# Reshaping a helical minibinder against phosphoglycerate mutase

The target was a gammaproteobacterial 2,3-bisphosphoglycerate-dependent phosphoglycerate mutase: MKPLLQLVLLRHGQTLWNKQHRSTGWADVGLTEAGERQAREAGRALAAAGFQFDTFYSSQLHRAKATMEIVKSEMRCDASSILERWRLNERHIGAFEGLGPFAVVSKYGLRRFIQCQLCYDVSPPPLALDDARFPGNQERFAGIEAENWPRAESMKQTWLRVRPFWEGEIVPALRSRRRLLIVSHKNTLRLLLEAITGRPASFFDMLSVRACKPLVFELDDDLRPLRGYVVKRSPNG

The starting binder had 69 residues: MTKLEQEYAIAYAFVDFMDALENEYEFKTDGYDEPSPEYKKAKRQATKDYKKARKDFLKALKEYEKSNR

Here is the predicted structure of the unmutated complex.
């Protein structure tokens, strides 16, 4: 009997803006001490459960890369490289970046605040091109072709830029039986979950993408998910 | 309450509702074979919190609509 294909998804650890309910998007906020502990616990849980990985994908954002670095250290995989992919960056939340709910509602209204959270094709207000938060004004994103710098994204627009990575890298890597670990962000991981299941979460309804809970998918050769589960964090961590 | 104060209340009720939904969602994906009594209690509490947060959000939204017709 052939072993199933393996895909593991992990959301980055807690950041300060997560604690403050501030919209983060492409803002490069780092992990809290609690976020670092979460990443260590996830790495220990993966190691204790016997997981091994051939390929390590992260977004460009520090919180995801730092989470991956910590996990790899706990699994004694430090020598292997992390493949950073901008297409794994969080949904860009445009003018909401850095704002909590009061500021968003005060400046942009309650309706826009709710619609951007609930509606697949509604984006936050776009950043002005001279805004310091616009990716085109930040050296860290200079490697992205200018036509791909978002000013804001709906969930639909996020999927449209994630999809080439899913189809062009993740799918072929799985078919080559590579064991993948992907560290990314809440909205991006939700879109990957929909791609894996083929629908908005009815098979893996209510899958949590909470900080540093490793989500494991065991897939058949046609990439159909036969099993999905969370690896619990190690009690010894 | 002013219209803006009502909108702030709705925004926070919405955040609480989304947080509670995500927390309750987490319990559906745990792979424990034999869940402990503590786990079962936490799962029931998460469902209670979700239902309350949803109710509070919908109530706040309904009151806002009545006040601002």
């Amino acid at each position: 009997m052939k072993p199933l294909l393996q895909l593991v998804l992990l959301r980055h650890g807690q950041t300060l803006w997560n604690k403050q309910h501030r919209s983060t998007g492409w803002a490069d906020v780092g992990l809290t001490e609690a976020g670092e502990r979460q990443a260590r616990e996830a790495g220990r849980a993966l190691a204790a459960a016997g997981f091994q990985f051939d390929t390590f994908y992260s977004s460009q954002l520090h919180r995801a890369k730092a989470t991956m670095e910590i996990v790899k250290s706990e699994m004694r995989c430090d020598a292997s490289s992390i493949l950073e992919r901008w297409r794994l960056n969080e949904r860009h939340i445009g003018a909401f970046e850095g704002l909590g709910p009061f500021a968003v509602v005060s400046k942009y209204g309650l309706r826009r605040f709710i619609q951007c959270q609930l509606c697949y094709d509604v984006s936050p207000p776009p950043l002005a091109l001279d805004d310091a938060r616009f990716p085109g004004n930040q050296e860290r994103f200079a490697g992205i072709e200018a036509e791909n710098w978002p000013r804001a994204e709906s969930m639909k627009q996020t999927w449209l830029r994630v999809r080439p990575f899913w189809e062009g890298e993740i799918v072929p890597a799985l078919r080559s039986r590579r064991r993948l670990l992907i560290v990314s962000h809440k909205n991006t991981l939700r879109l990957l979950l929909e791609a894996i299941t083929g629908r908005p979460a009815s098979f893996f309804d209510m899958l949590s993408v909470r900080a540093c809970k490793p989500l494991v998918f065991e897939l058949d050769d046609d990439l159909r998910p036969l099993r999905g589960y969370v690896v619990k964090r190690s009690p010894n961590g | 309450m002013t219209k803006l104060e009502q909108e702030y209340a709705i925004a926070y009720a919405f955040v609480d509702f989304m947080d509670a939904l995500e927390n309750e969602y987490e319990f559906k994906t745990d792979g424990y074979d034999e869940p402990s009594p503590e786990y079962k209690k936490a799962k029931r509490q998460a469902t209670k919190d979700y239902k309350k947060a949803r109710k509070d959000f919908l109530k706040a939204l309904k009151e806002y609509e009545k006040s601002n017709r």

The site included a helical stretch of the target from Pro101 to Leu118, a loop from Arg199 to Lys213, and neighboring strands. The starting binder, the first incumbent, could not be placed reliably on the target. All structures and effects here were computed by comparing predicted interfaces, and none was measured.

## Glu22Asp and Tyr25Val

The first variant shortened an acid and replaced a ring in the binder's first helix, where neither had known contacts. The modelled interaction stayed about level, so the incumbent remained. This variant did find a position, with Asp22 forming salt bridges to target Lys186 and Arg190, and Val25 lying against target Leu207 and Ser208.

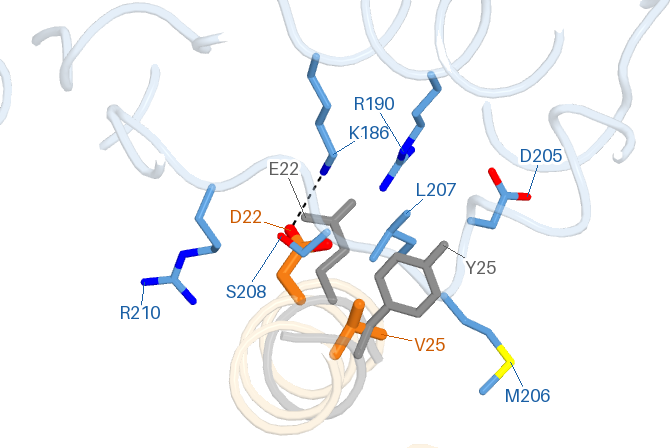
Glu22Asp and Tyr25Val near target Lys186, Arg190, Leu207 and Ser208, with old side chains gray, new ones orange and target residues blue. Each close-up shows one of several predicted models, with close polar atoms joined by dashes; the description keeps to bonds found in a majority of the models.

## Tyr12Asn and Glu26Lys

Next, the same helix lost a ring and had a charge reversed, again at positions without established partners. The pair was computed to be unfavorable and was dropped. With no dependable placement, contacts could not explain why.

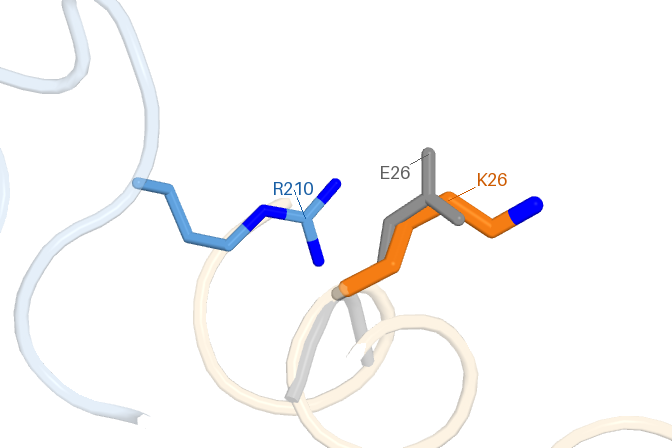
Glu26Lys near target Arg210, with the old binder laid onto the new pose.

## Val15Ala and Glu22Ile

These changes trimmed one first-helix side chain and made another hydrophobic; neither had defined contacts beforehand. The modelled interaction got weaker. Placement remained uncertain, leaving the cause unknown.

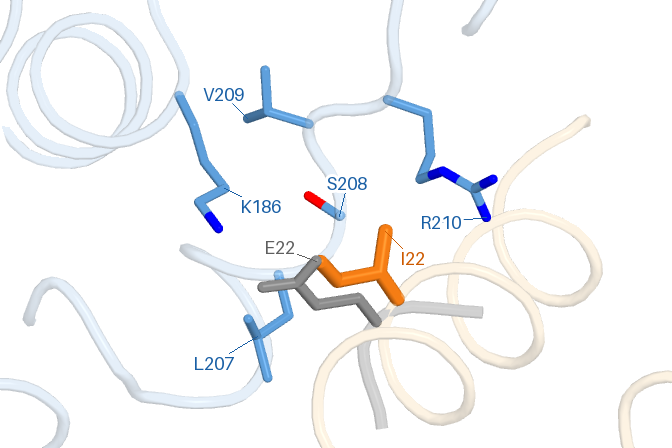
Glu22Ile near target Lys186, Leu207 and Ser208.

## Phe57Tyr

This change added a hydroxyl to a second-helix ring with no assigned partner. It was computed to be roughly neutral and was not kept. Since neither design settled on the target, it revealed little about the position.

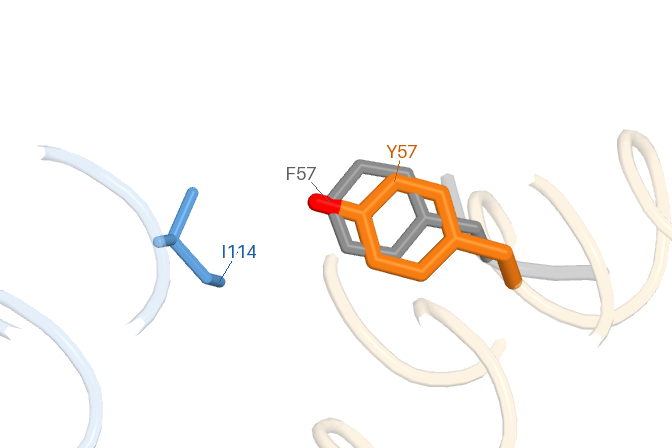
Phe57Tyr near target Ile114.

## Leu21Ala and Asp30Phe

In the first helix of the still unplaced binder, a leucine shrank and an acid became aromatic. The modelled interaction grew stronger, and this variant became the incumbent.

The binder now had a defined position, with Phe30 against target Val230 and Ala21 making no consistent contact. The ring may have supplied a hydrophobic anchor, or alanine may have relieved crowding; the two were not tested separately.

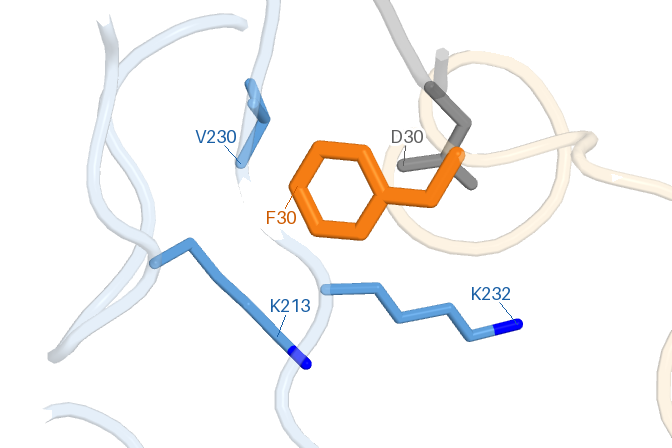
Asp30Phe near target Lys213, Val230 and Lys232.

## Glu26Leu and Phe57Leu

In the new incumbent, Glu26 formed a salt bridge with target Arg210, and Phe57 rested on target Ile114. Turning both into leucine was computed to be unfavorable. The binder lost its defined position, perhaps because leucine could supply neither the charge nor the broad ring surface.

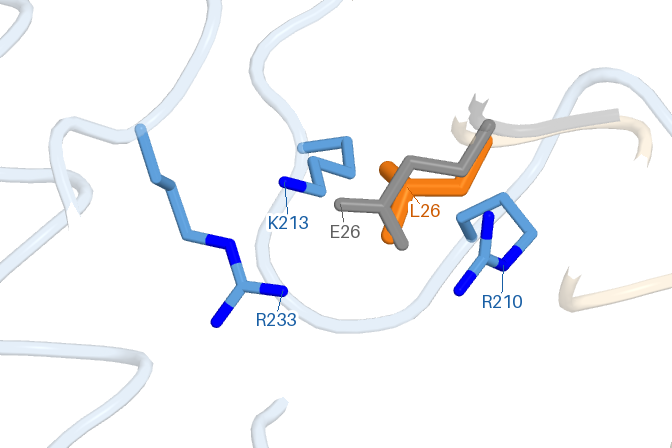
Glu26Leu near target Arg210 and Lys213, with the variant laid onto the earlier design's pose.

## Glu7Tyr and Asn23Tyr

Tyrosines replaced the binder's Glu7, which leaned on target Leu110, and Asn23, which only grazed target Arg210. A weaker modelled interaction followed, and the incumbent stayed. The variant could not be placed reliably; either ring may have been too bulky.

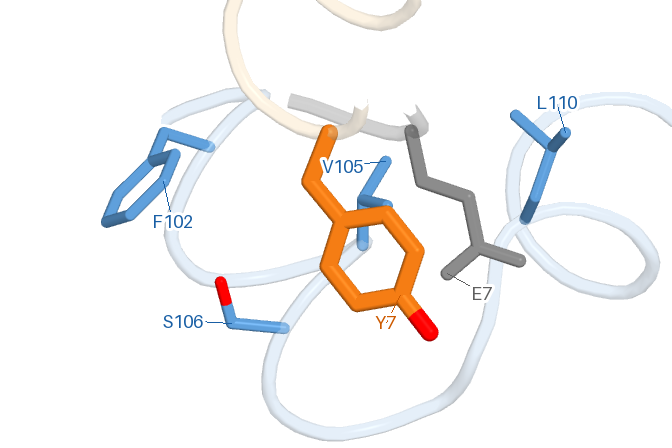
Glu7Tyr near target Phe102, Val105 and Leu110.

## Ile10Trp and Tyr25Ile

The binder's Ile10 touched target Leu110, while Tyr25 lay along target Leu207 and Ser208. Enlarging the first and shrinking the second was computed to be strongly unfavorable. No clear arrangement survived. Tryptophan may have crowded the helix contact, though the second change could also have contributed.

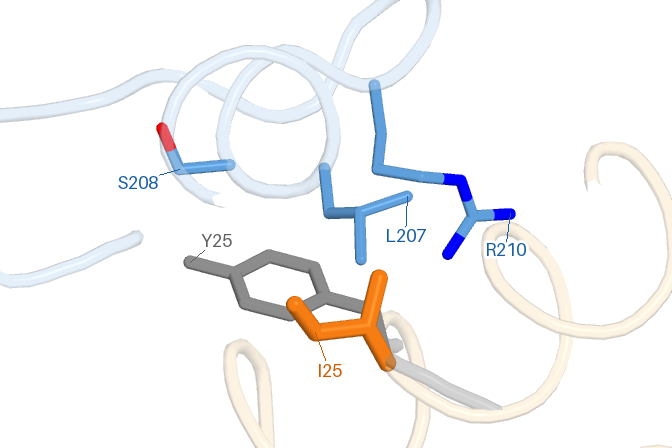
Tyr25Ile near target Leu207 and Ser208, with the variant laid onto the earlier design's pose.

## Phe14Tyr and Met18Leu

Mid-helix, the binder's Phe14 nestled among target Phe113, Gln117 and Leu118, and Met18 met target Phe203 and Met206. With these chemically modest changes, the modelled interaction became much weaker and the placement uncertain. A snug, largely nonpolar patch might reject either an added hydroxyl or a branched replacement for flexible methionine.

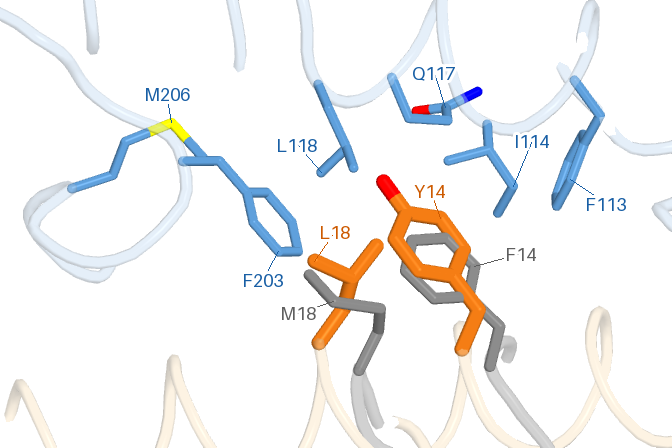
Phe14Tyr and Met18Leu near target Phe113, Gln117, Leu118, Phe203 and Met206.

## Ile10Leu

This variant only moved a branch in the binder side chain touching target Leu110. The change was computed to be highly unfavorable, and the binder no longer settled in place. Because isoleucine and leucine are isomers, shape probably mattered more than hydrophobicity.

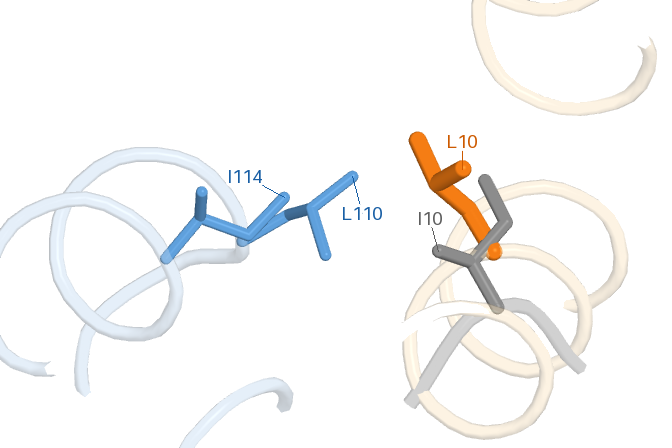
Ile10Leu near target Leu110 and Ile114.

## Asp16Lys and Asn23Glu

The binder's Asp16 had no regular partner, and Asn23 just brushed target Arg210. Making the first basic and the second acidic strengthened the modelled interaction, and both changes were carried forward.

Glu23 formed a salt bridge with target Arg210, while Lys16 stayed out of steady contact. The charge pair was the likelier explanation, although lysine could have helped indirectly by favoring the helix.

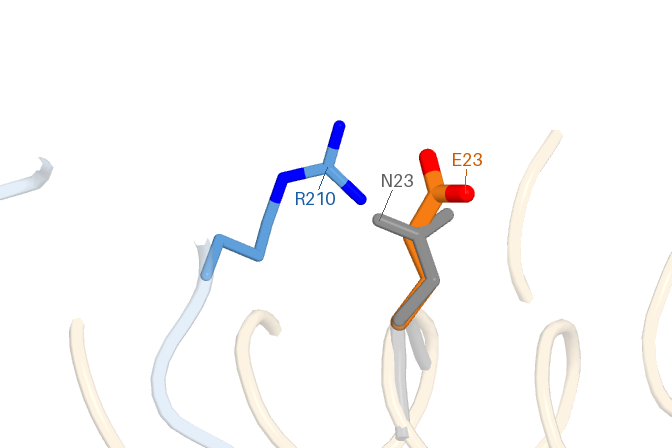
Asn23Glu near target Arg210, with the old binder laid onto the new pose.

## Tyr25Gly and Asp33Phe

Tyr25 now lay against target Met206 and Leu207, while Asp33, in the binder's connecting loop, had no lasting contact. Removing one ring and adding another was computed to be favorable, giving a new incumbent.

Gly25 made a backbone-to-backbone hydrogen bond with target Ser208, and Phe33 settled against target Arg227 and Gly228. The binder's Glu22 also switched its salt bridge from target Lys186 to target Arg11. Glycine plausibly let the backbones approach while phenylalanine extended the interface, but their contributions could not be separated.

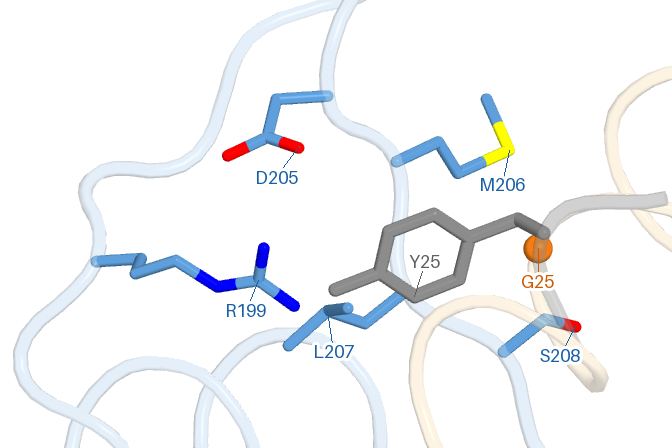
Tyr25Gly near target Met206, Leu207 and Ser208.

## Glu26Ala and Phe57His

By now the binder's Glu26 paired with target Arg210 and Lys213, and Phe57 still covered target Ile114. Substituting alanine and histidine weakened the modelled interaction sharply.

Ala26 touched target Ser208 but could form no salt bridges, and His57 hardly reached target Ile114. The binder's Glu22 and Gly25 lost their hydrogen bonds to target Ser208, and Val15 left target His21. As with the leucine pair, lost charge and poorer hydrophobic cover were both plausible causes.

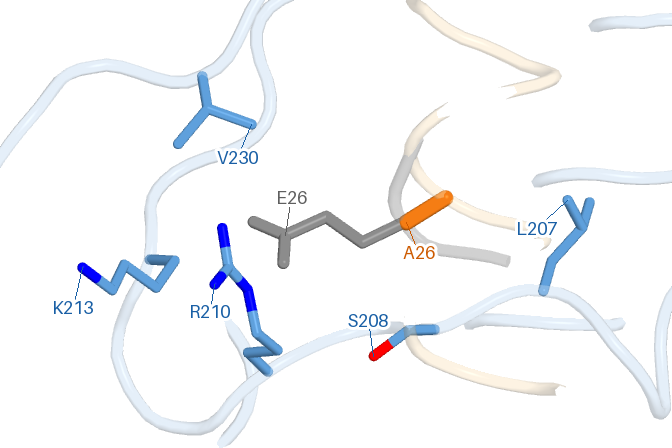
Glu26Ala near target Ser208, Arg210 and Lys213.

## Ala11Arg and Phe14Leu

The binder's small Ala11 fitted against target Phe102 and Phe113, and Phe14 contacted target Phe113, Ile114, Gln117 and Leu118. Together, the replacements were computed to be very unfavorable, leaving no reliable placement. Arginine may have overfilled a tight nonpolar space, and leucine may have underfilled the neighboring one.

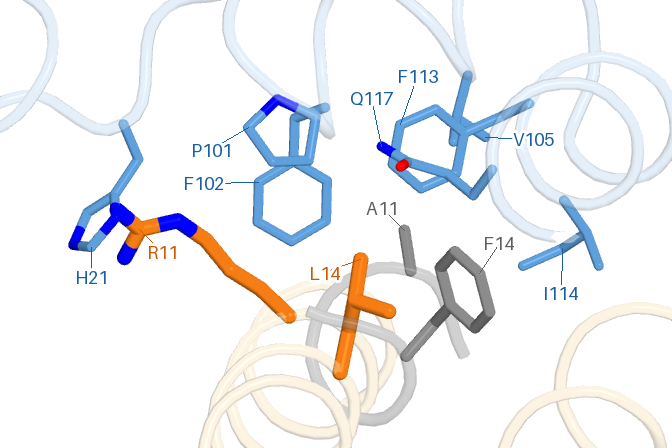
Phe14Leu and Ala11Arg near target Phe102, Phe113, Ile114 and Gln117.

## Ile10Val

This change shortened the binder's side chain against target Leu110 by one carbon. The modelled interaction got stronger, and the variant took over as incumbent.

Val10 kept the same partner, so no new contact explained the gain. Taken with the leucine and tryptophan variants, it suggested a preference for a compact side chain branched next to the backbone.

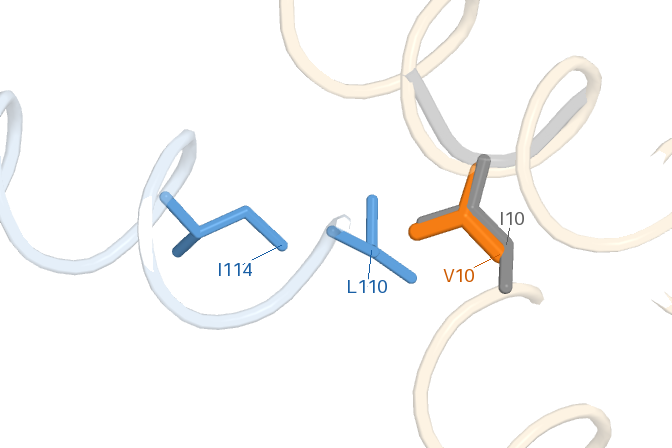
Ile10Val near target Leu110 and Ile114.

## Tyr8Asn and Phe27Tyr

The binder's Tyr8 touched target Phe102 and Val105, whereas Phe27 had no consistent partner. Changing both left the modelled interaction essentially unchanged, and the incumbent stood. Asn8 retained only the contact with target Phe102, and Tyr27 gained none, suggesting that both positions had some latitude.

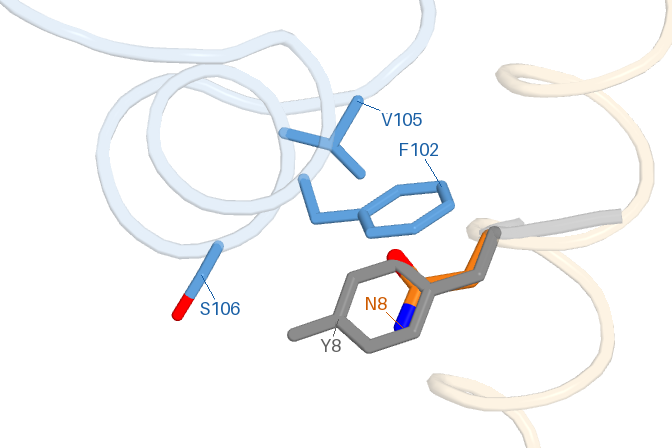
Tyr8Asn near target Phe102 and Val105.

## Glu22His

The binder's Glu22 formed a salt bridge with target Arg11 and a backbone hydrogen bond with target Ser208. Histidine here made the modelled interaction far weaker.

His22 instead hydrogen-bonded to target Arg190, and the binder's Thr29 picked up target Leu207. However, the bond between Gly25 and target Ser208 vanished, as did the packing of Ala11 against target Phe102 and Glu26 against target Arg210. An acid probably helped align the helix in this basic region, consistent with the earlier paired variants, in which aspartate was tolerated and isoleucine fared worse.

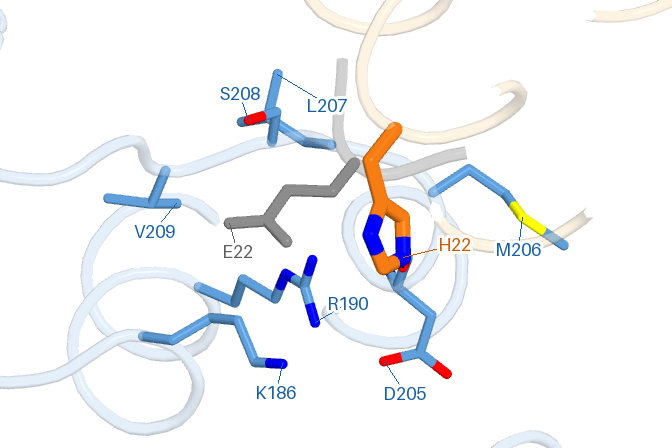
Glu22His near target Lys186, Arg190 and Ser208.

## Phe14Asp and Arg69Glu

Acids replaced the binder's Phe14, seated among target Phe113, Ile114, Gln117 and Leu118, and its terminal Arg69, which had no steady partner. The result was computed to be strongly unfavorable, and the binder lost its defined position. Putting a charge into the hydrophobic patch was the likelier cause, though it was not isolated.

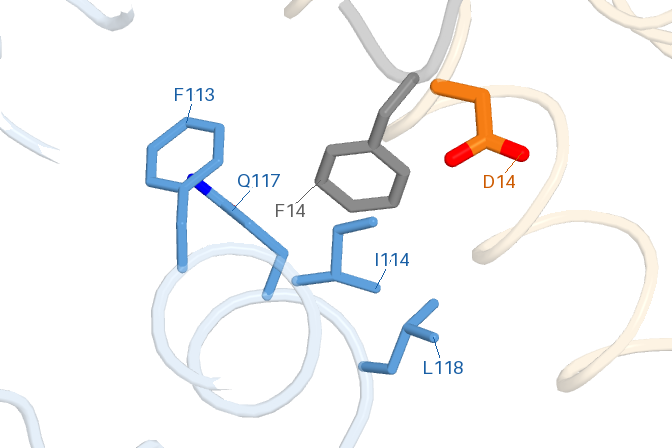
Phe14Asp near target Phe113, Ile114, Gln117 and Leu118.

## The resulting design

The best design overall carried Ile10Val, Asp16Lys, Leu21Ala, Asn23Glu, Tyr25Gly, Asp30Phe and Asp33Phe: MTKLEQEYAVAYAFVKFMDAAEEEGEFKTFGYFEPSPEYKKAKRQATKDYKKARKDFLKALKEYEKSNR

Its modelled interaction was much stronger than the starting binder's, and its interface was confidently predicted.

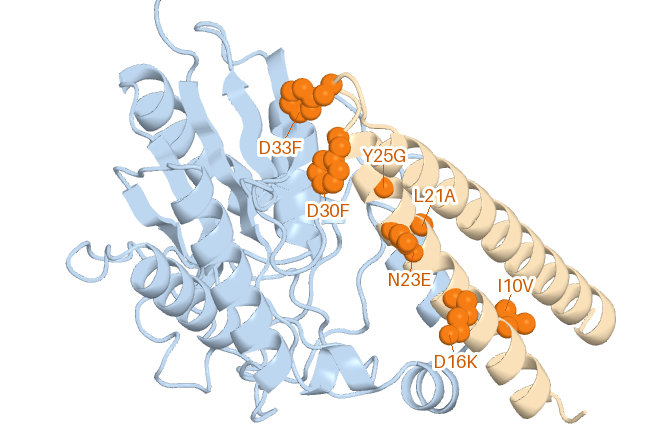
The final complex, with the target pale blue, the binder pale orange and side chains that differ from the start as orange spheres.

## What this target wants

Against the target's helical patch, the predictions favored closely fitted nonpolar binder residues: compact Val10 beside target Leu110, small Ala11 against target Phe102 and Phe113, and aromatic Phe14 and Phe57 against target Ile114. The binder's Phe17, Met18 and Ala21 continued this surface over target Phe203. Every variant replacing Phe14 was strongly unfavorable in the predictions, although each carried a second change.

Around the target's loop, the predictions favored acids and a close backbone approach. The binder's Glu22 paired with target Arg11, Glu26 with target Arg210 and Lys213, and Gly25 bonded to the backbone of target Ser208. Glu23's salt bridge did not appear in the final model, making its role less certain. Farther along, the favored design laid Phe30 against target Leu215 and Val230, and Phe33 against target Arg227 and Gly228.

The predictions argued against leucine or extra bulk at binder position 10, bulk or charge at 11 and 14, and losing the acids at 22 and 26. The clearest evidence came from positions 10 and 22, where single changes isolated the effect.